Editing an antibody Fv against a bacterial acyl carrier protein

The starting design was an antibody Fv that sat on a strongly acidic face of a bacterial acyl carrier protein. The heavy chain (HC) loops made most of the interface, and the light chain (LC) touched one edge.

Target sequence: MDRNEIFEKVKKVFVEEFELDGNQIKKESHIFEELGLDSLDSVDLIVALEKEFNFKIDRAKDGPVITQIRTIEDILNYIESKKQSL

Starting design: VH: QVQLVQSGGGLVQPGGSLRVSCAASGFKIINLHMDWVRQAPGKGFEWVGRSRNLAFNFTTEYAASVRGRFTISRHTSEDLLYLELNTVKTEDTAVYFCARSRNRRVGGELKSRVIDIWGQGTMVTVSS VL: DIQMTQSPSSVSASVGDRVIITCRASQGINSALAWYQQKPGRAPRLLIYDASNLLSGVPSRFSGRGSGTEFTLTINSLQPEDFATYYCQQGKELPLTFGGGTKVEIK

A model of the two together, with the target as the first chain:
């Protein structure tokens, strides 16, 4: 799955889970300040990504990386790292 | 720092009009549902209405008690939300709060609607 | 509209007491219930969402429980800063509706 396919699936998650307009979502978009998510949404986002990409996030191992995610690009980088290790 | 800062309000006679304003700081409102909630002196809260986000074309919803008299609008590029109170009655006397609200979904299913940030409140007094 | 009934309307308590506040919905709301704290002259603060999820930064002495129509907020070992009015709110549908509030006062 290439990066553009990952981006379209991530966009789909944001549209469906957080009621966003797809045209508002760019790779450089800031998740909290621009897209309007908050800490409540962080848990929901994780669950939605696990479902969309059919993998389980290991919070004990990946917790520090996940807490540093700020942009859509950061999410793409994380998913790429998990898909390549599979 | 994420906050909602309100302005406007004051004294208005029955049948009159007044506008309350709300400014978002630290976030953009274009992608958010924004609500107004009021609290009459010494009472609980009454939801007044909602302006939905861009994905819902900024459509509005109102409580039955204010429908046809109040209008919610946005200046979205400036992150401003307005409540216009028209044809006011003495029972409209309250502190008016702007609110950032969430439609929480889990696995695409709507789970709840929650208010995560409140403005400081604006007093509106309807009196002769 | 979903009616929210909250009890008691007030409670007098001492520091260290356990306080239980009850909220009842007129119809099933699953877990779509939030709890707010309001101090005089101030805006409300979200404590608990989805009936039982504690917001980050809220002390662990606060807990929420329930689903369907019956919900409770518990304050274990009341602290001086907990004297306030507490409100439940259903988020299953619009209009959002609130309980009448519970004022927690120092004894």
């Amino acid at each position: 799955m290439d990066r553009n396919e990952i981006f379209e699936k991530v966009k789909k998650v944001f549209v469906e889970e957080f009621e966003l307009d797809g045209n508002q979502i760019k790779k450089e978009s800031h998740i909290f300040e621009e897209l309007g998510l908050d800490s409540l949404d962080s848990v929901d986002l994780i669950v939605a990504l696990e479902k969309e990409f059919n993998f389980k996030i290991d919070r004990a191992k990946d917790g520090p990386v996940i807490t540093q995610i700020r942009t859509i690009e950061d999410i793409l980088n994380y998913i790429e790292s998990k898909k390549q290790s599979l | 720092q994420v906050q909602l800062v309100q302005s406007g309000g004051g004294l208005v006679q029955p049948g009159g009009s007044l506008r309350v304003s709300c400014a978002a700081s630290g976030f953009k409102i274009i992608n958010l549902h924004m609500d107004w909630v009021r609290q009459a002196p010494g009472k609980g809260f009454e939801w007044v209405g909602r302006s939905r986000n861009l994905a819902f074309n900024f459509t509005t919803e109102y409580a039955a008690s204010v429908r046809g008299r109040f209008t919610i609008s946005r200046h979205t590029s400036e992150d401003l939300l307005y409540l216009e109170l028209n044809t006011v009655k003495t029972e409209d006397t309250a502190v008016y709060f702007c609110a950032r609200s969430r439609n929480r979904r889990v696995g695409g299913e709507l789970k709840s609607r929650v208010i995560d940030i409140w403005g400081q409140g604006t007093m509106v007094t309807v009196s002769s | 509209d979903i009616q929210m009934t909250q009890s008691p309307s007030s409670v007098s308590a001492s520091v260290g007491d356990r306080v239980i506040i009850t909220c009842r919905a007129s119809q099933g709301i699953n877990s779509a219930l939030a709890w707010y704290q309001q101090k005089p002259g101030r805006a409300p603060r979200l404590l608990i969402y989805d009936a039982s999820n504690l917001l980050s930064g809220v002390p662990s002495r606060f807990s929420g429980r329930g689903s369907g129509t019956e919900f409770t907020l518990t304050i274990n070992s009341l602290q001086p800063e907990d004297f306030a009015t507490y409100y439940c709110q259903q988020g299953k549908e619009l209009p959002l509706t609130f309980g009448g509030g519970t004022k927690v006062e120092i004894k």

All structures and outcomes here were computed, and none was measured in an experiment. Residues are numbered sequentially along each chain, not by an antibody scheme.

Target E19 lay among HC H33, N53, F56, N103 and R105. The arginines of CDR-H3 formed salt bridges across the site: HC R100 with target D38, HC R102 with target D38 and D41, HC R104 with target D44, and HC R105 with target E19. CDR-H1 ran alongside target E33 to G36, while LC Y49 and L55 rested against target L40. Each trial was made on the best design so far, the working design, and compared with it.

Trial 1 combined HC F27→K with LC L55→E, and predicted affinity was about the same. In CDR-H1, the phenylalanine had only grazed target E33, whereas the lysine hydrogen-bonded to the backbone of target F32 and L37 and lay against G36. In CDR-L2, the glutamate kept little of the leucine's contact with target L40. Gains and losses may have cancelled, and neither edit was kept.

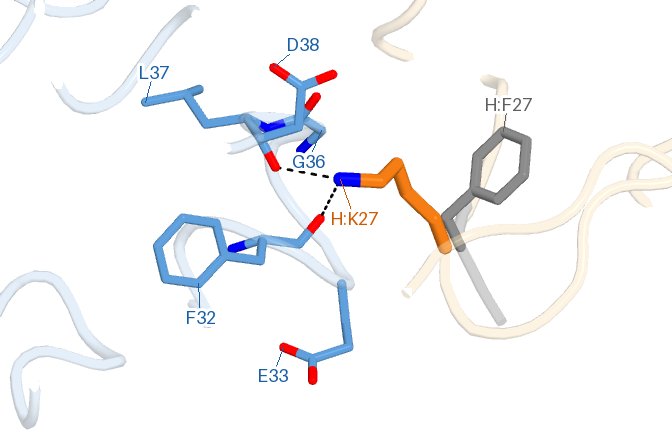
HC F27→K near target F32, E33, G36, L37 and D38, with the old side chain in gray, the new one in orange and target residues in blue. In every panel, a dashed line is a polar contact in that particular model; the discussion ignores those that don't recur across predictions.

In trial 2, HC N31→Y lowered predicted affinity. This CDR-H1 asparagine had rested on target L20 and hydrogen-bonded to the backbone of target E34. The tyrosine could not be placed reliably, so it is only an inference that the ring was too large for the spot. The asparagine stayed.

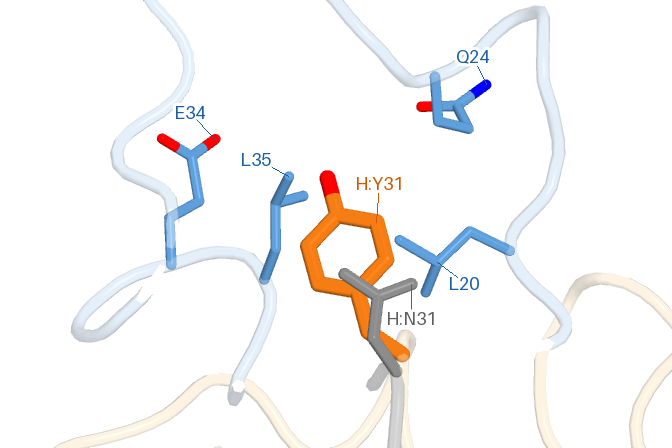
HC N31→Y with target L20, Q24, E34 and L35.

Trial 3 made two CDR-H3 edits, HC R104→K and HC G107→R, and predicted affinity was lower. The lysine retained the salt bridge to target D44 and added one to D41. The new arginine, however, lost the backbone hydrogen bond that glycine had made to target E17, and only brushed E17 and K51. That loss is a plausible cause, though the edits were not separated. Both were dropped.

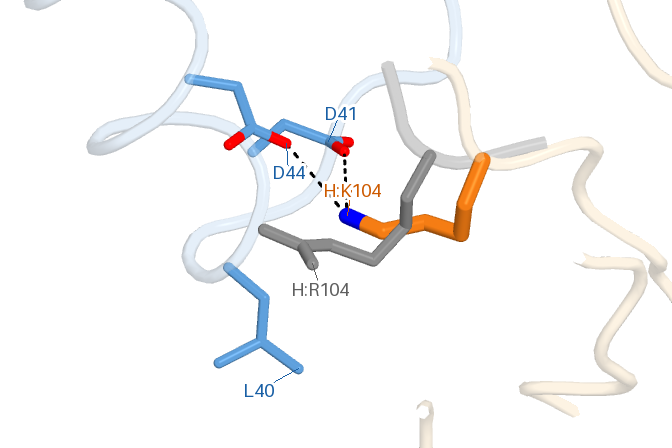
HC R104→K with target L40, D41 and D44.

HC N53→R, in trial 4, gave much lower predicted affinity and was discarded. From CDR-H2, the asparagine had hydrogen-bonded to the backbone of target E19. The arginine's position was uncertain. A short amide can reach a backbone group at close range, and there was probably no room for a long side chain, however suitable its charge.

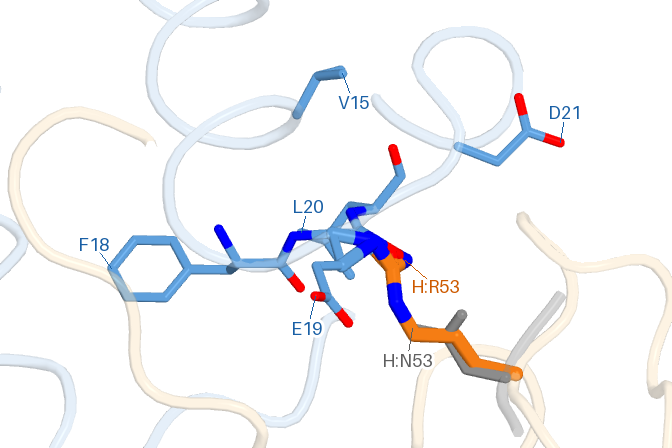
HC N53→R with target V15, F18, E19, L20 and D21.

Trial 5 paired HC I30→V with HC F56→E and left predicted affinity essentially unchanged. The valine in CDR-H1 skimmed target Q24, as the isoleucine had. The glutamate in CDR-H2 gave up the ring's contact with target E19 and found no lasting partner, while HC N31 gained a hydrogen bond to target Q24, which may have compensated. The working design remained the starting one.

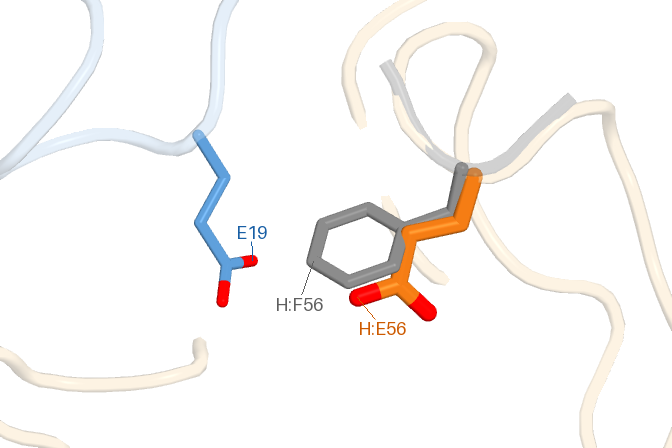
HC F56→E with target E19.

With HC R102→K in trial 6, predicted affinity was higher. The CDR-H3 arginine had spread over target L37, D38 and D41, forming salt bridges with both aspartates. The lysine kept just the bridge to D41 and the hydrogen bond to the backbone of target G36. The contacts alone do not explain the gain, although a slimmer cation may have fitted more easily near HC R100. The edit entered the working design.

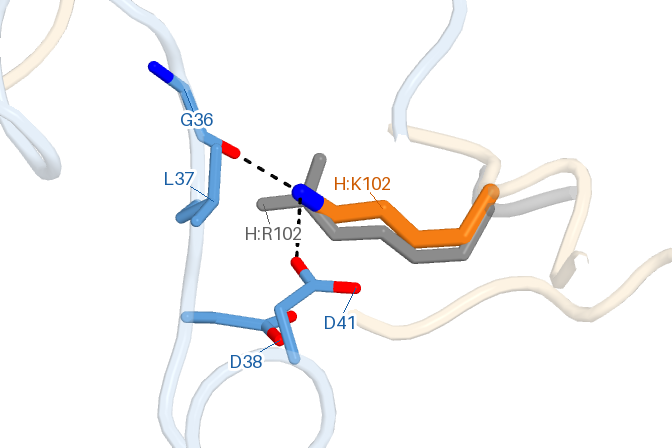
HC R102→K with target G36, L37, D38 and D41.

Trial 7, HC G107→F, raised predicted affinity. The backbone hydrogen bond to target E17 survived, and the new ring lay against V47 and K51 on a target helix. Valine and the hydrocarbon stem of lysine offer a nonpolar surface that glycine has no side chain to cover, and burying it probably supplied the gain. The phenylalanine was carried forward.

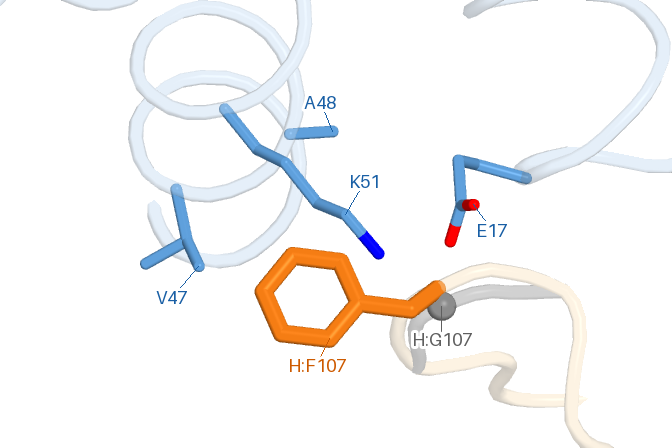
HC G107→F with target E17, V47, A48 and K51.

Trial 8 tested HC F56→L, and predicted affinity fell sharply. The phenylalanine had leaned on target E19, and the leucine made no consistent contact. A flat ring may cover the glutamate's stem better than a branched side chain can. Yet the same contact had been lost in trial 5 without a net penalty, so its loss does not fully explain the drop. The edit was rejected.

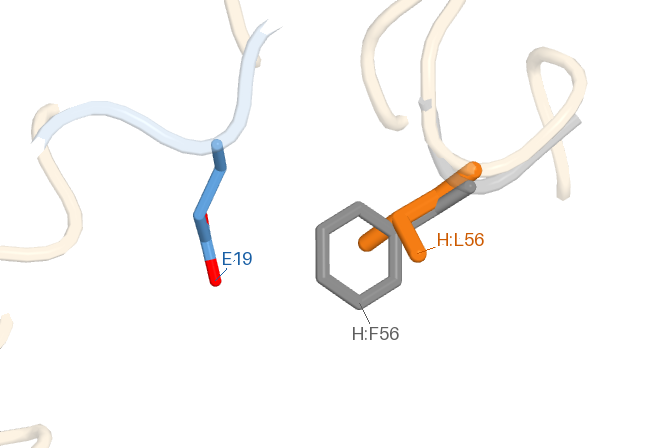
HC F56→L with target E19.

In trial 9, HC R105→K and LC L55→Y together gave higher predicted affinity. The lysine did what the arginine had done, lying against target E17 and E19 and forming a salt bridge with E19. The LC leucine by then made only glancing contact with target S39 and L40, whereas the tyrosine covered D38 and L40 and hydrogen-bonded to D38. HC D116 also came into contact with target D38. The tyrosine, with a ring for the leucine and a hydroxyl for the carboxylate, looked the likelier contributor, but it was not tested alone. Both edits were kept.

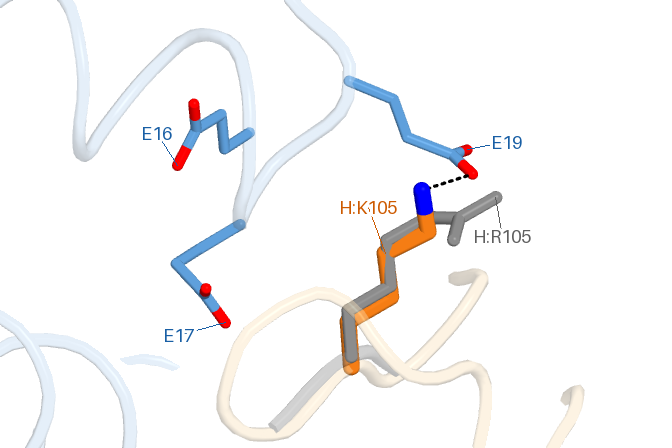
HC R105→K with target E16, E17 and E19.

Trial 10 introduced HC F107→K, which lowered predicted affinity. The lysine held neither the ring's contacts with target V47 and K51 nor the backbone hydrogen bond to target E17. Its neighbours loosened too, with HC G108 losing its own bond to E17 and HC K105 no longer resting on that residue. A cation probably suited this patch poorly, since the target presents a valine and a lysine there. The phenylalanine was retained.

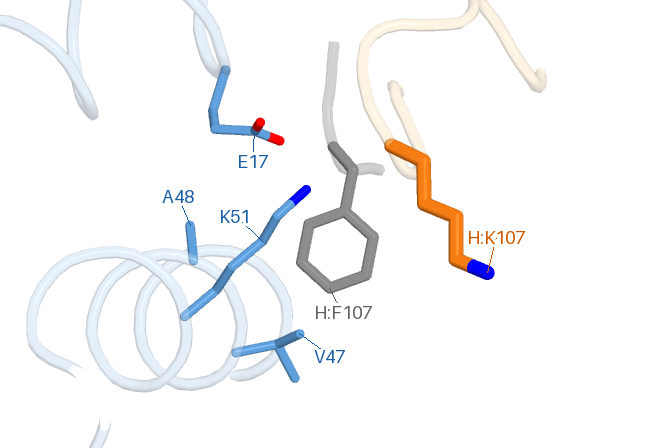
HC F107→K with target E17, V47, A48 and K51.

For HC F27→L with HC F107→L, in trial 11, predicted affinity came out lower. Each leucine preserved the contacts of the ring it replaced, the first with target E33 and the second with target E17, V47 and K51. Elsewhere, HC K105 drew away from target E17, and HC D116 and LC Y55 fitted less closely against target D38. The smaller side chains may have buried less surface, but the cost could not be assigned to either, and neither was kept.

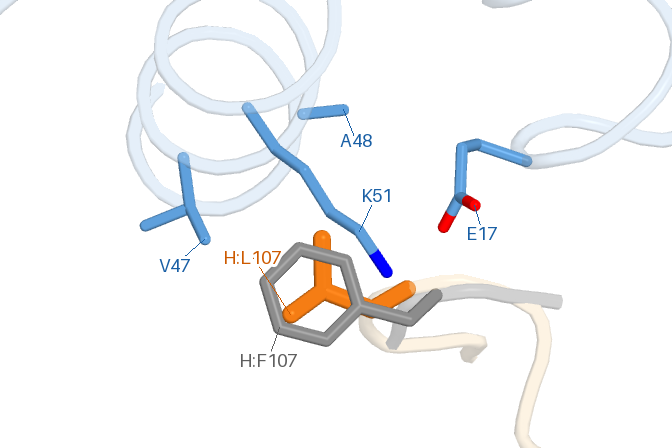
HC F107→L with target E17, V47, A48 and K51.

Trial 12 was LC S56→P, and it reduced predicted affinity. This CDR-L2 serine had scarcely reached target S39, and the proline made fuller contact. However, the adjacent LC Y55 no longer lay against target D38, nor did HC D116. Proline restricts the backbone and may have shifted the loop at its neighbour's expense. The serine stayed.

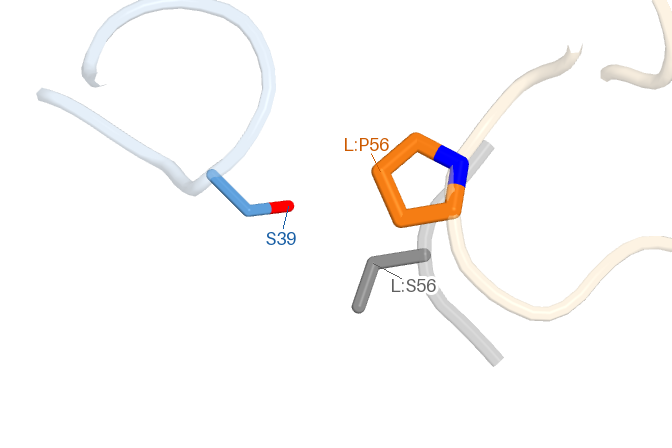
LC S56→P with target S39.

Trial 13 repeated HC F56→L on the updated working design, and predicted affinity was again much lower. The leucine failed to hold the contact with target E19, and HC D116 and LC Y55 eased away from target D38. Closer contact of HC K102 with target D41 and of HC R104 with target L40 evidently did not make up for it. Leucine had now fared badly in two backgrounds and was left out.

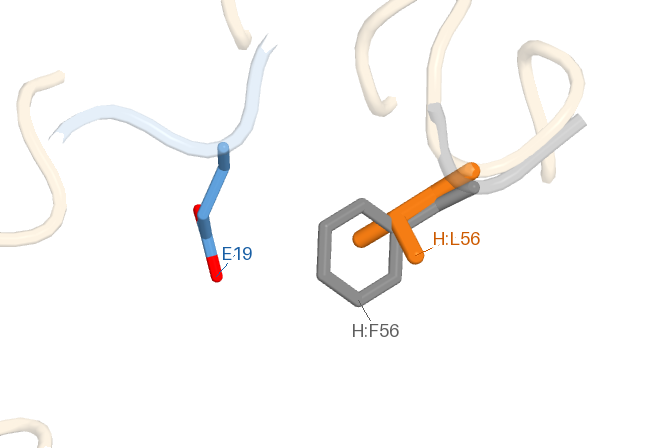
HC F56→L beside target E19.

Trial 14 combined HC V106→F with HC F107→G, moving the ring one place along CDR-H3, and predicted affinity went down. The valine had made faint contact with target E17 and D44, and its replacement only grazed E17. The glycine left target V47 uncovered and did not hold the backbone bond to E17, and LC Y55 lost its hydrogen bond to target D38. A ring next door apparently could not stand in for one at HC position 107. Both edits were dropped.

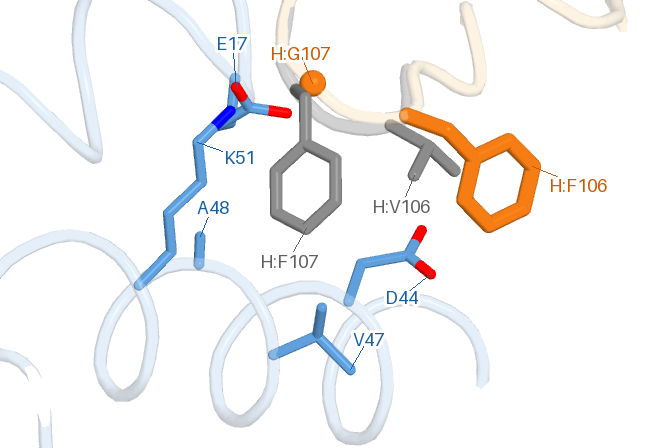
HC V106→F and HC F107→G with target E17, D44, V47, A48 and K51.

Two reversions, HC K102→R and LC Y55→L, made up trial 15 and gave lower predicted affinity. The arginine regained its broad contact with target L37, D38 and D41, including the salt bridge to D38. The leucine touched target L40 but lacked the tyrosine's hold on D38. The result agreed with trials 6 and 9 without separating the two positions, and the working design kept its lysine and tyrosine.

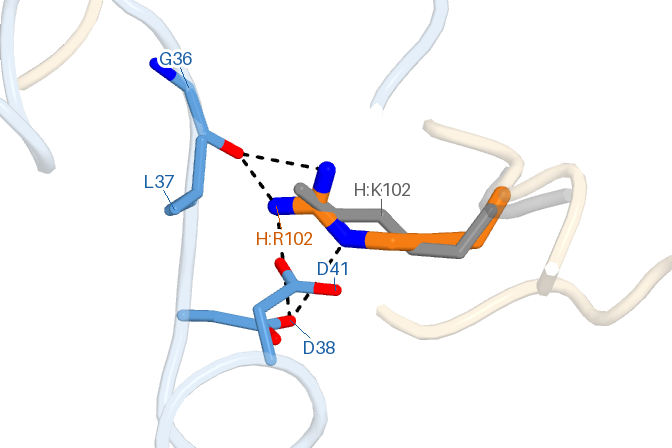
HC K102→R with target G36, L37, D38 and D41.

In trial 16, HC N31→K made predicted affinity much lower. The asparagine had been tucked against target L20 and L35, with its hydrogen bond to the backbone of E34, and no dependable placement emerged for the lysine. Taken with the tyrosine of trial 2, this suggested a snug site suited to a small, neutral hydrogen-bonding group. The edit was not kept.

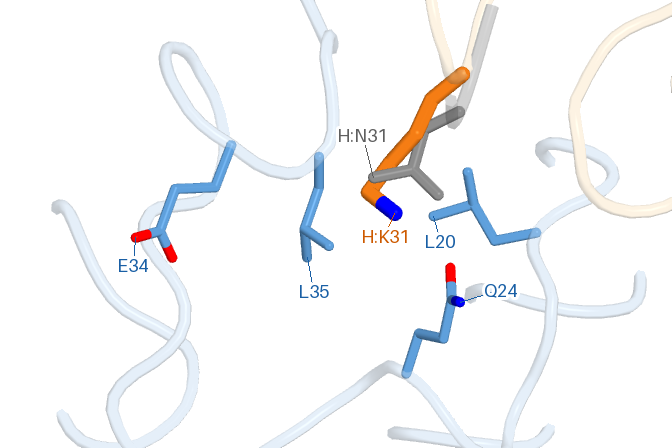
HC N31→K with target L20, Q24, E34 and L35.

Trial 17 brought HC L32→T together with HC D116→S, and predicted affinity was higher. The threonine in CDR-H1 sat against target G36 just as the leucine had. In CDR-H3, the aspartate had held a negative charge close to target D38, and the serine made a hydrogen bond to it instead. Relief of that repulsion is the likeliest explanation, though a contribution from the threonine cannot be excluded. Both edits were kept.

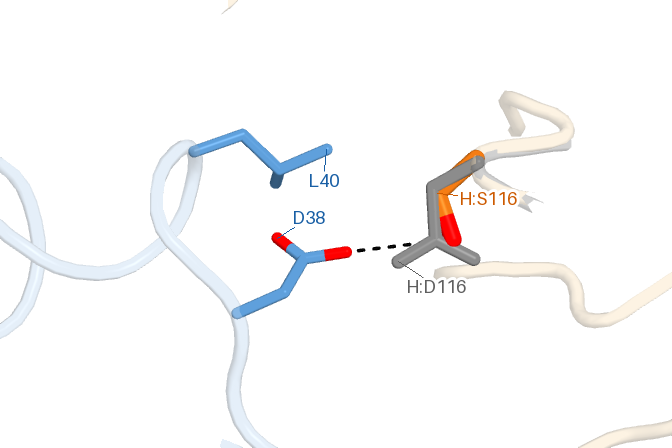
HC D116→S with target D38 and L40.

That design was the best of the run, with a confidently modelled interface and much higher predicted affinity than the start. It carried HC L32→T, R102→K, R105→K, G107→F and D116→S, along with LC L55→Y.

Final design: VH: QVQLVQSGGGLVQPGGSLRVSCAASGFKIINTHMDWVRQAPGKGFEWVGRSRNLAFNFTTEYAASVRGRFTISRHTSEDLLYLELNTVKTEDTAVYFCARSKNRKVFGELKSRVISIWGQGTMVTVSS VL: DIQMTQSPSSVSASVGDRVIITCRASQGINSALAWYQQKPGRAPRLLIYDASNLYSGVPSRFSGRGSGTEFTLTINSLQPEDFATYYCQQGKELPLTFGGGTKVEIK

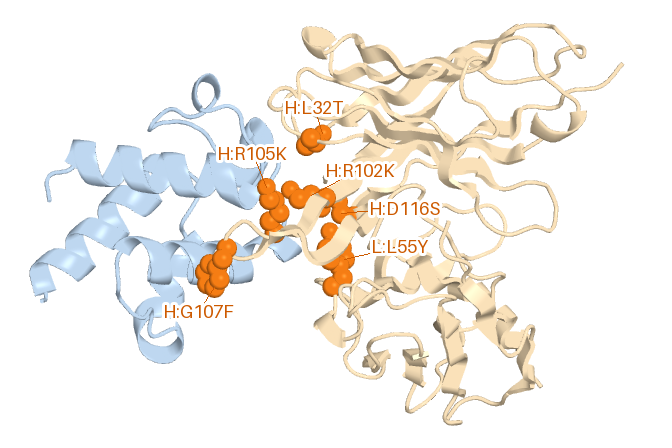
The whole final complex, with the target in pale blue, the binder in pale orange and the side chains that differ from the start as orange spheres.

Against this target, the predictions favored positive charge where it met a particular carboxylate: HC R100 at target D38, HC K102 at target D41, HC R104 at target D44 and HC K105 at target E19. Lysine was preferred to arginine at HC 102, and the best design had a small neutral hydrogen-bond donor in place of an acid at HC 116. They also favored aromatic rings, with HC F107 over target V47 and K51, HC F56 against target E19, and probably LC Y55, which joined LC Y49 on target L40 but no longer bonded to D38 in the final model. The short amides of HC N31 and N53 were best left on the target backbone, and the hydrogen bonds from HC H33 and N103 to target E19, and from the backbone of HC 107 and 108 to target E17, remained part of the interface.

The predictions disfavored long or bulky replacements for those two asparagines, leucine at HC 56, proline at LC 56, and a cation at HC 107. Acidic as the surface was, no trial that added a basic residue raised predicted affinity. The favored binder kept its existing cations paired, took its own acid away from target D38, and covered the small nonpolar patches between the charges.